# Designing a minibinder for a Janthinobacterium DUF3024 domain-containing protein

Target, the DUF3024 domain-containing protein: MTGKELARSAHHVVTHDYEHARATAADGRQASVGEFYGDPAVALIDAQEKWCAVAGEGLVLCRLEQPFGQCTAYFREPGATVWITDLRQTGPFALQWQGEDGAWSTLDFDFDTM

Starting binder: QRLTEAQFSSPLDRMIFRMARDALIARIYPGESAALAERVRAAYERLSPSERRKFEEFLRALEAQ

Predicted complex (target, then binder):
């Protein structure tokens, strides 16, 4: 298996092969963390390694704790898909995403409602 | 004159072109492409009306070559 690295942390790596994104934990667990139209552009791993995000055609947010690899998709409603070029973490359960126009927008989330 | 994904500078346009190419592939190989066809259908439903028109335009152009 080959893939390009999108993000790496102490205990996890997020890669993609073409349009498929995968997270691999240091203990060998692997999970799909997104399937995109177009190669995913960027990923972000939580500083506390509780979640990761992968983005391009919309955004997929995935748990890296129990259950490993459980994911939620954002910005993929009919007529509302966005293309994301960058991500940055702004809180323990918050990130900002950058659209093609260069503008940053905030996503706050809560795993109890994911 | 062959269209390719590299002709498009916009990542969104590249995605829509790739969708159109995949739709054509799925049409040509229907017995082998059910998953691809469903993937294209789902992505198409996420497009705006103008993006859907662009998809259809790209598909027509690919069919013509």

Every structure and outcome here is a computer prediction, not a laboratory measurement.

## Trial 1: E45L

Problem: The E45L variant and the starting binder have similar predicted affinity. True or false?

Solution: True, they are modelled to bind about equally. The mutation replaces an acid in the binder's second helix with a hydrophobic residue. Neither design docks convincingly, so there are no contacts to compare. The starting binder remains the baseline, the best design so far.

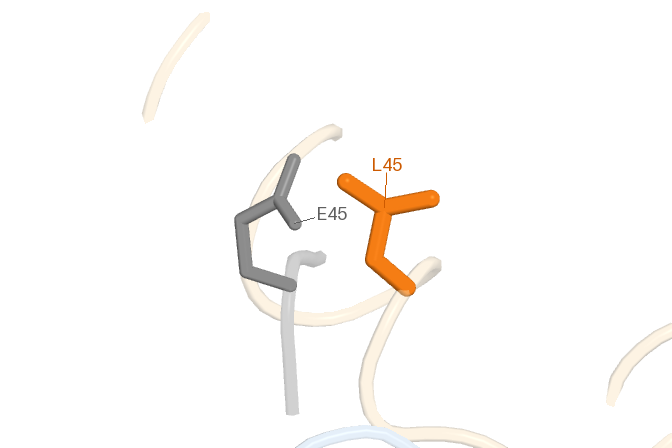
E45L, with no target residue close enough to draw; close-ups show old side chains in gray, new ones in orange and target residues in blue. Dashes in these pictures mark polar contacts in a single prediction; the description keeps to bonds found in a majority of the models.

## Trial 2: D22S

Problem: After D22S, is the binder predicted to bind more or less avidly?

Solution: Less avidly, it seems. Serine shortens this first-helix side chain and removes its charge. With no reliable pose for either design, contacts cannot explain the loss. D22 stays.

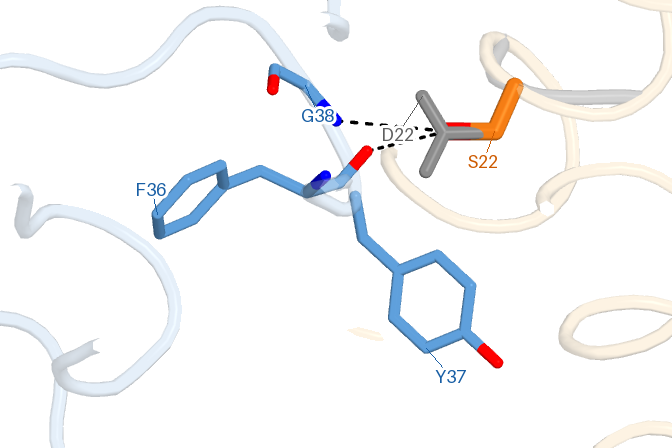
D22S near target F36, Y37 and G38, with the old binder overlaid on the new pose.

## Trial 3: S10R

Problem: Does the S10R variant retain less predicted affinity than the baseline?

Solution: No, it is expected to hold far more. The binder now docks confidently, and R10, in the loop before the first helix, forms a salt bridge with target E100. Arginine has the reach and positive charge that serine lacks, which probably helps anchor the binder. This variant becomes the baseline.

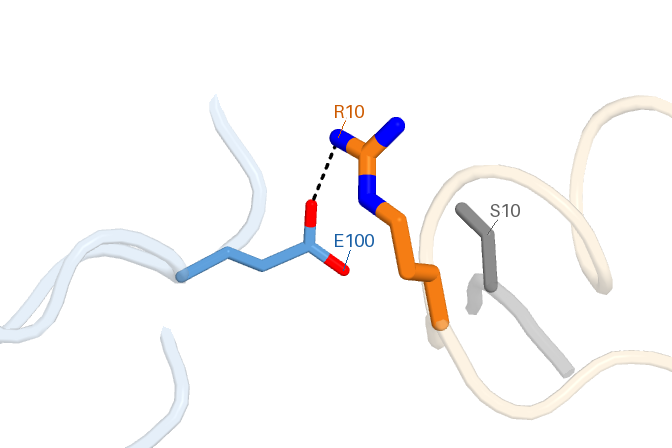
S10R beside target E100.

## Trial 4: L47I

Problem: How does L47I alter the modelled interaction?

Solution: It diminishes it. L47, in the loop after the binder's second helix, only grazes target G79 and T81, yet the variant has no dependable pose. Such light contact explains little, though isoleucine's branching near the backbone may suit this loop poorly. L47 is kept.

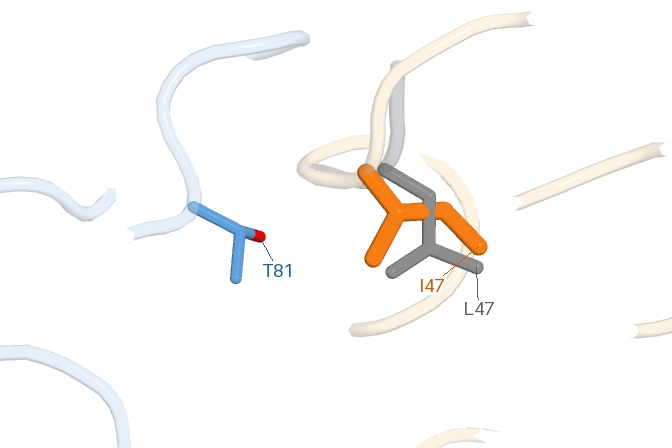
L47I near target T81, overlaid on the baseline pose.

## Trial 5: M15R and E45K

Problem: The M15R/E45K variant and the baseline are predicted to bind about equally. True or false?

Solution: False, its predicted binding is far weaker, and its placement is uncertain. In the baseline, first-helix M15 nestles against target Y37, E57 and W83, a partly aromatic site that may resist a buried charge. Binder E45 hydrogen-bonds to target G79 backbone to backbone, which lysine could in principle also do. Their effects cannot be separated, and both mutations are dropped.

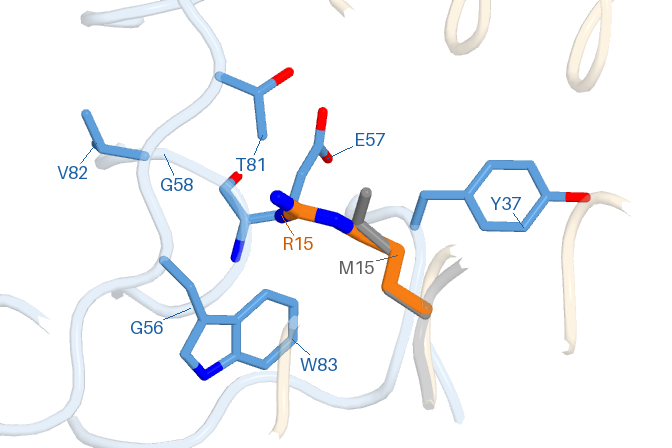
M15R among target residues including Y37, E57 and W83, overlaid on the baseline pose.

## Trial 6: D22S

Problem: With R10 now in the binder, does D22S make predicted binding more or less avid?

Solution: Much less avid. In this baseline, D22 hydrogen-bonds to target Y37, while the serine variant finds no settled pose. Serine is probably too short, or too weak an acceptor, to replace the carboxylate. D22 again stays.

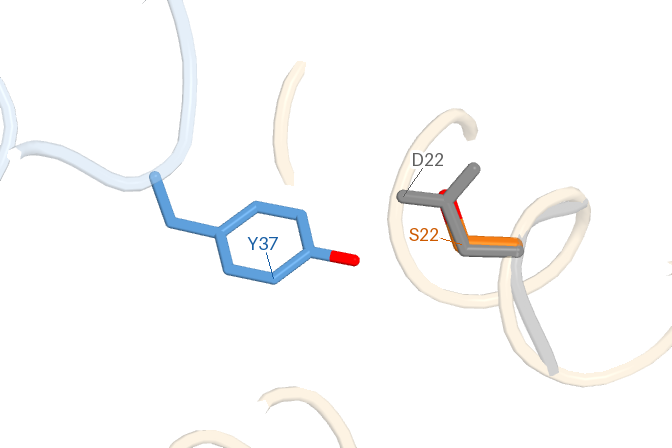
D22S beside target Y37, overlaid on the baseline pose.

## Trial 7: R18K and D22S

Problem: Does the R18K/D22S variant retain less computed affinity than the baseline?

Solution: Yes, the prediction is far lower, with no trustworthy pose. R18, in the binder's first helix, forms salt bridges with target E19 and D39, lies against target Y18 and Y37, and hydrogen-bonds to that Y18. Lysine keeps the charge but lacks arginine's flat, hydrogen-bonding head. However, D22S alone is already very costly, so lysine's share is unknown. Neither mutation is kept.

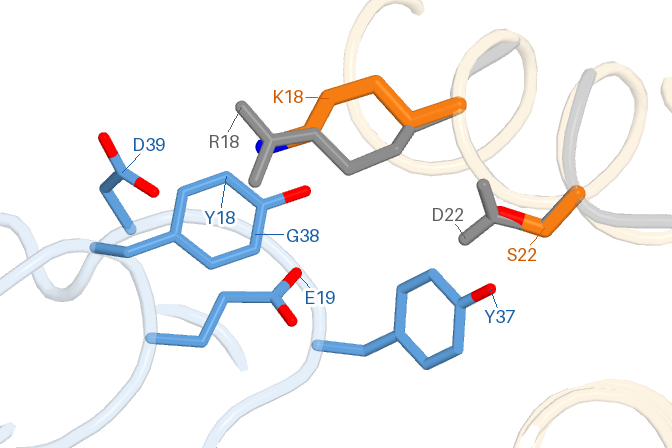
R18K and D22S near target Y18, E19, Y37 and D39, overlaid on the baseline pose.

## Trial 8: R39Q and L47I

Problem: How do R39Q and L47I together alter the predicted interaction?

Solution: They greatly diminish it, leaving the docking uncertain. From the binder's second helix, R39 forms a salt bridge with target E19, hydrogen-bonds to the backbone of target F36 and rests on target Y37. Neutral glutamine cannot make that bridge, which plausibly adds to the cost L47I carries alone. The baseline stands.

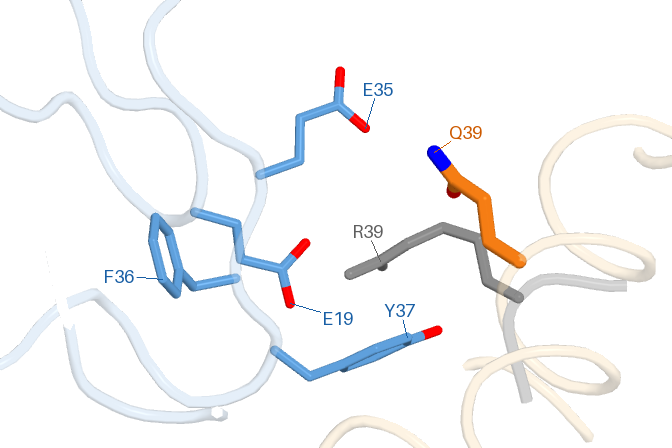
R39Q near target E19, F36 and Y37.

## Trial 9: R18W

Problem: The R18W variant matches the baseline in predicted affinity. True or false?

Solution: False, it is modelled to bind worse, without a clear pose. Tryptophan could in principle pack against the target's tyrosines, but cannot replace arginine's salt bridges to target E19 and D39. This lone mutation suggests that bulk is not enough here. R18 remains.

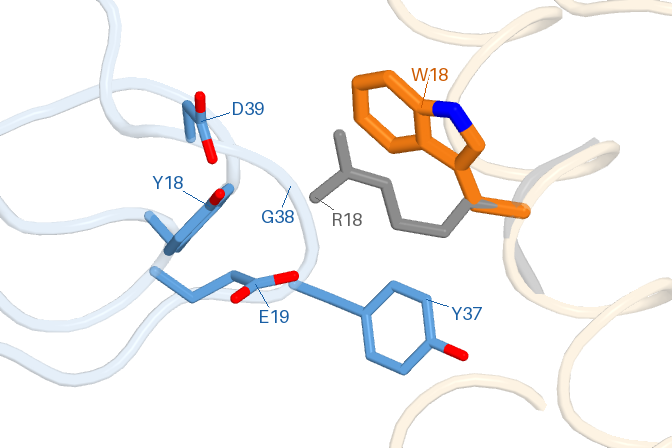
R18W among target Y18, E19, Y37 and D39.

## Trial 10: L12R and A43Q

Problem: After L12R and A43Q, is binding expected to be more or less avid?

Solution: Far less avid, the model suggests, and no firm pose emerges. L12, early in the binder's first helix, hydrogen-bonds through its backbone to target E100, a bond that needs no charged side chain. A43, in the second helix, sits against target Y37, where glutamine may not fit. Either mutation could be responsible, and both are discarded.

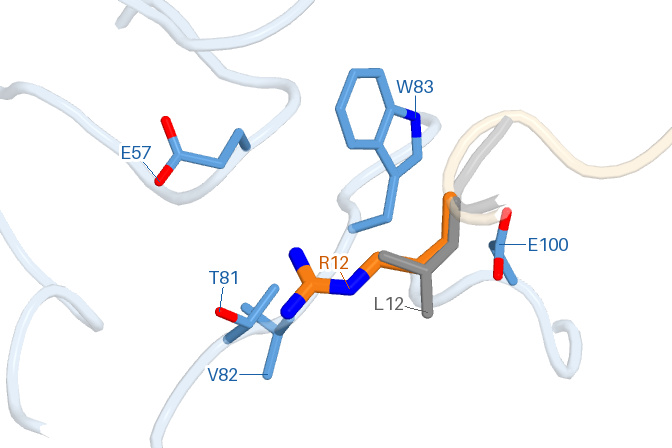
L12R near target T81, V82, W83 and E100, overlaid on the baseline pose.

## Trial 11: R10N and R46K

Problem: Does the R10N/R46K variant retain less predicted affinity than the baseline?

Solution: Yes, much less in the model, which cannot place it reliably. Asparagine gives up the charge that pairs binder R10 with target E100. R46, ending the binder's second helix, forms a salt bridge with target E57 and packs against target R76 despite their like charges. Its backbone also hydrogen-bonds to target G79, A80 and T81. Lysine might stack less well on R76, but the loss could equally come from R10N. Both arginines stay.

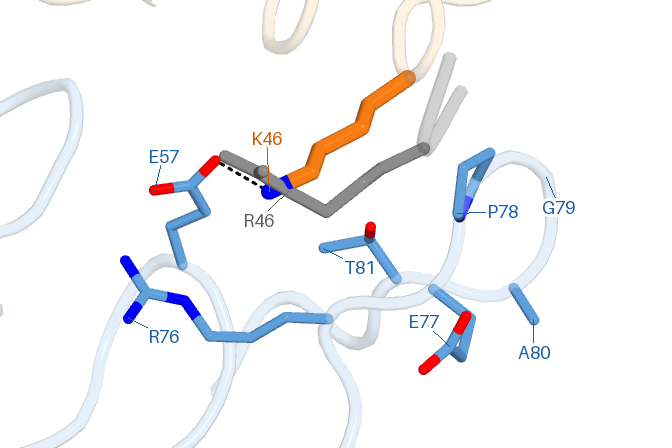
R46K near target E57, R76 and G79 to T81.

## Trial 12: P11L and R39D

Problem: What do P11L and R39D do to the modelled interaction?

Solution: They weaken it sharply, and the pose becomes doubtful. P11 starts the binder's first helix and leans on target W83; leucine loses its rigid ring. R39D puts a negative charge where arginine pairs with target E19, inviting repulsion. Both explanations are plausible, but neither is isolated. The pair is rejected.

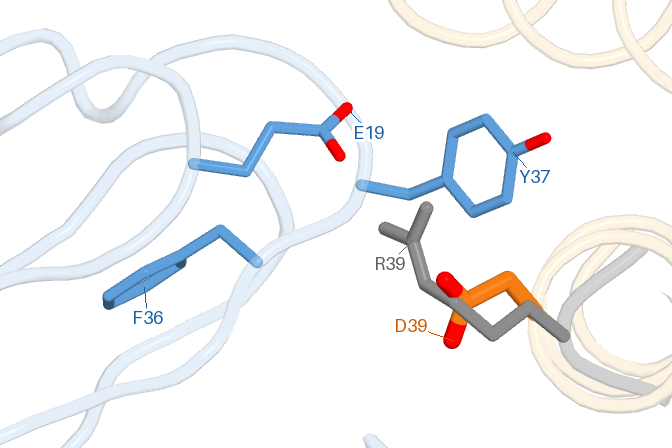
R39D near target E19, F36 and Y37, overlaid on the baseline pose.

## Trial 13: A43Y

Problem: The A43Y variant and the baseline are expected to bind about equally. True or false?

Solution: False, predicted binding is far worse, with no convincing pose. Alanine's methyl group packs against target Y37, and a large ring probably crowds that contact. A shortage of space would also fit the earlier A43Q result. A43 is retained.

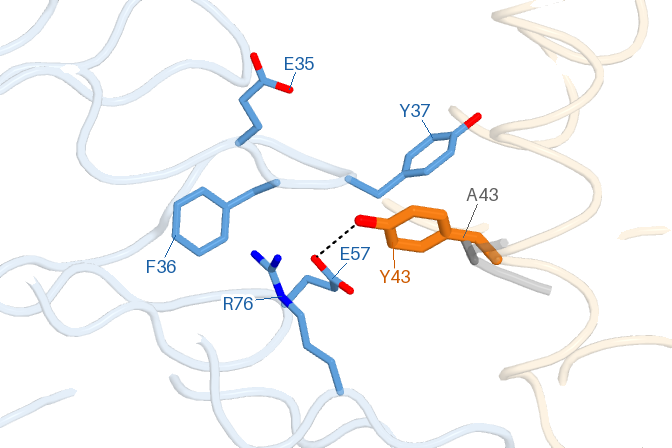
A43Y near target F36, Y37, E57 and R76.

## Trial 14: R21W and V40I

Problem: After R21W and V40I, is the binder modelled to bind more or less avidly?

Solution: Far less avidly, it appears, and without a secure pose. First-helix R21 only brushes target Y18, while second-helix V40 packs against target Y37. Both replacements add bulk and may crowd these tyrosines, but the contacts do not reveal which matters. Neither is adopted.

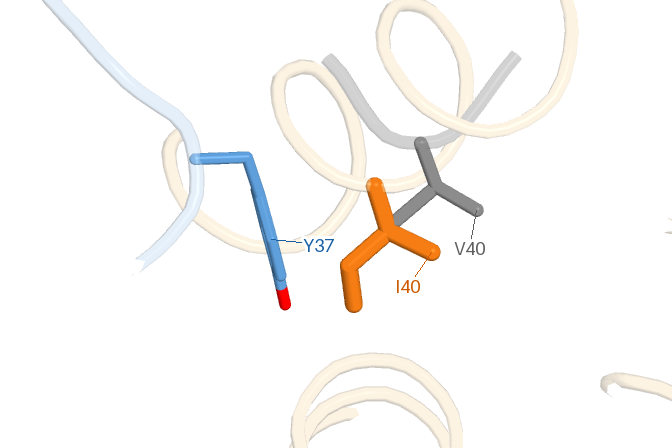
V40I beside target Y37.

## Trial 15: M15T and R18M

Problem: Does the M15T/R18M variant retain less computed affinity than the baseline?

Solution: Yes, it is predicted to retain far less, and its docking is unresolved. Threonine is probably too short to fill M15's place among target Y37, E57 and W83. Methionine at binder position 18, like tryptophan, cannot form salt bridges with target E19 and D39. Their separate costs are unknown, and the baseline is unchanged.

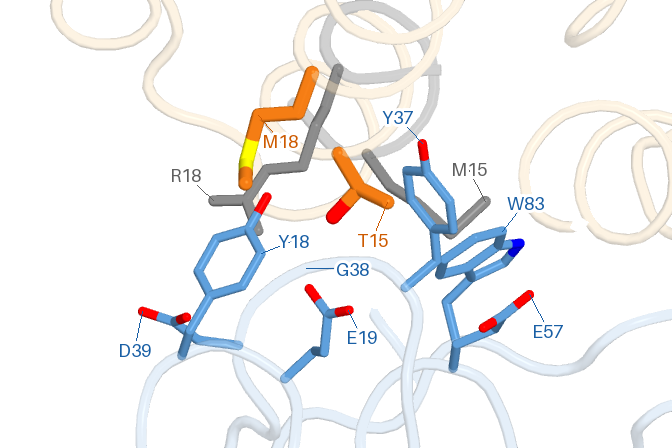
M15T and R18M near target E19, Y37, D39, E57 and W83, among others.

## Trial 16: L12M and E51Q

Problem: How do L12M and E51Q alter the predicted interaction?

Solution: They greatly enhance it. Binder M12 keeps the backbone hydrogen bond to target E100 and adds packing against target T81, V82 and W83, perhaps because methionine is longer and more flexible than leucine. In the third helix, E51 only skims target T81, whereas Q51 hydrogen-bonds to its backbone. An amide can donate such a bond, which a carboxylate cannot. Binder L47 now packs against T81 too. The mutations share the credit, and both are kept.

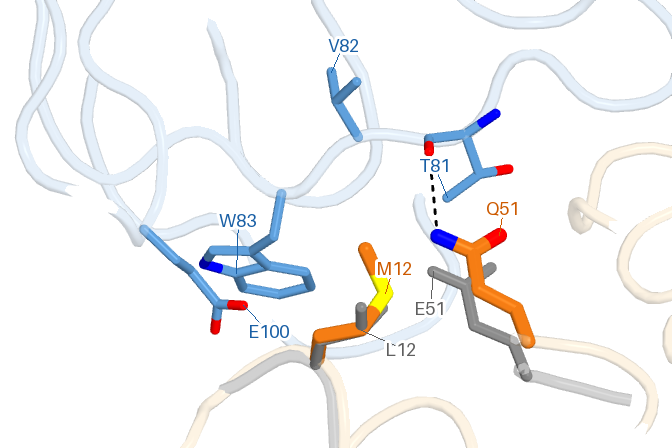
L12M and E51Q near target T81, V82, W83 and E100.

## What the target wants from a binder

The best design carries S10R, L12M and E51Q. It docks confidently and is predicted to bind far better than the starting binder.

Final binder: QRLTEAQFSRPMDRMIFRMARDALIARIYPGESAALAERVRAAYERLSPSQRRKFEEFLRALEAQ

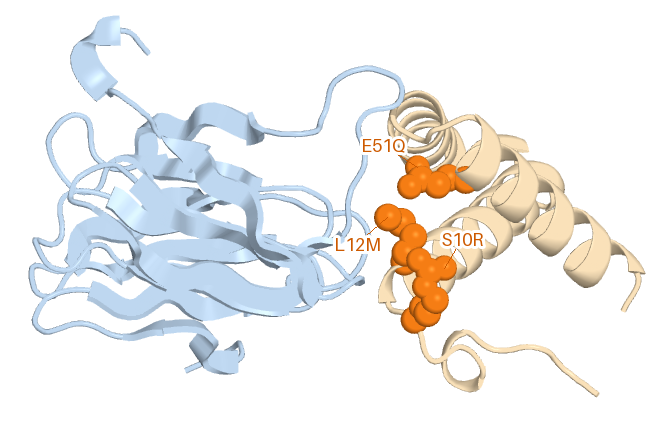
The final complex, with the target pale blue, the binder pale orange and the mutated side chains as orange spheres.

The predictions favor arginines facing the target's acids: binder R10 at E100, R18 at E19 and D39, R39 at E19, and R46 at E57. The evidence is clearest for positions 10 and 18, which are tested alone.

Around target Y37, they favor close packing from binder M15, M19 and a small A43, with D22 supplying a hydrogen bond. Target W83 is met by binder P11 and the flexible, hydrophobic M12 and M15. The target's G79 to T81 loop takes backbone hydrogen bonds from binder E45 and R46, while L47 packs against T81 and the neutral Q51 bonds to its backbone.

The predictions argue against serine at binder position 22, tryptophan at 18, tyrosine at 43 and isoleucine at 47. Removing the positive charge at 39, or making 15 charged or short, also looks unfavorable, though that evidence comes only from paired mutations.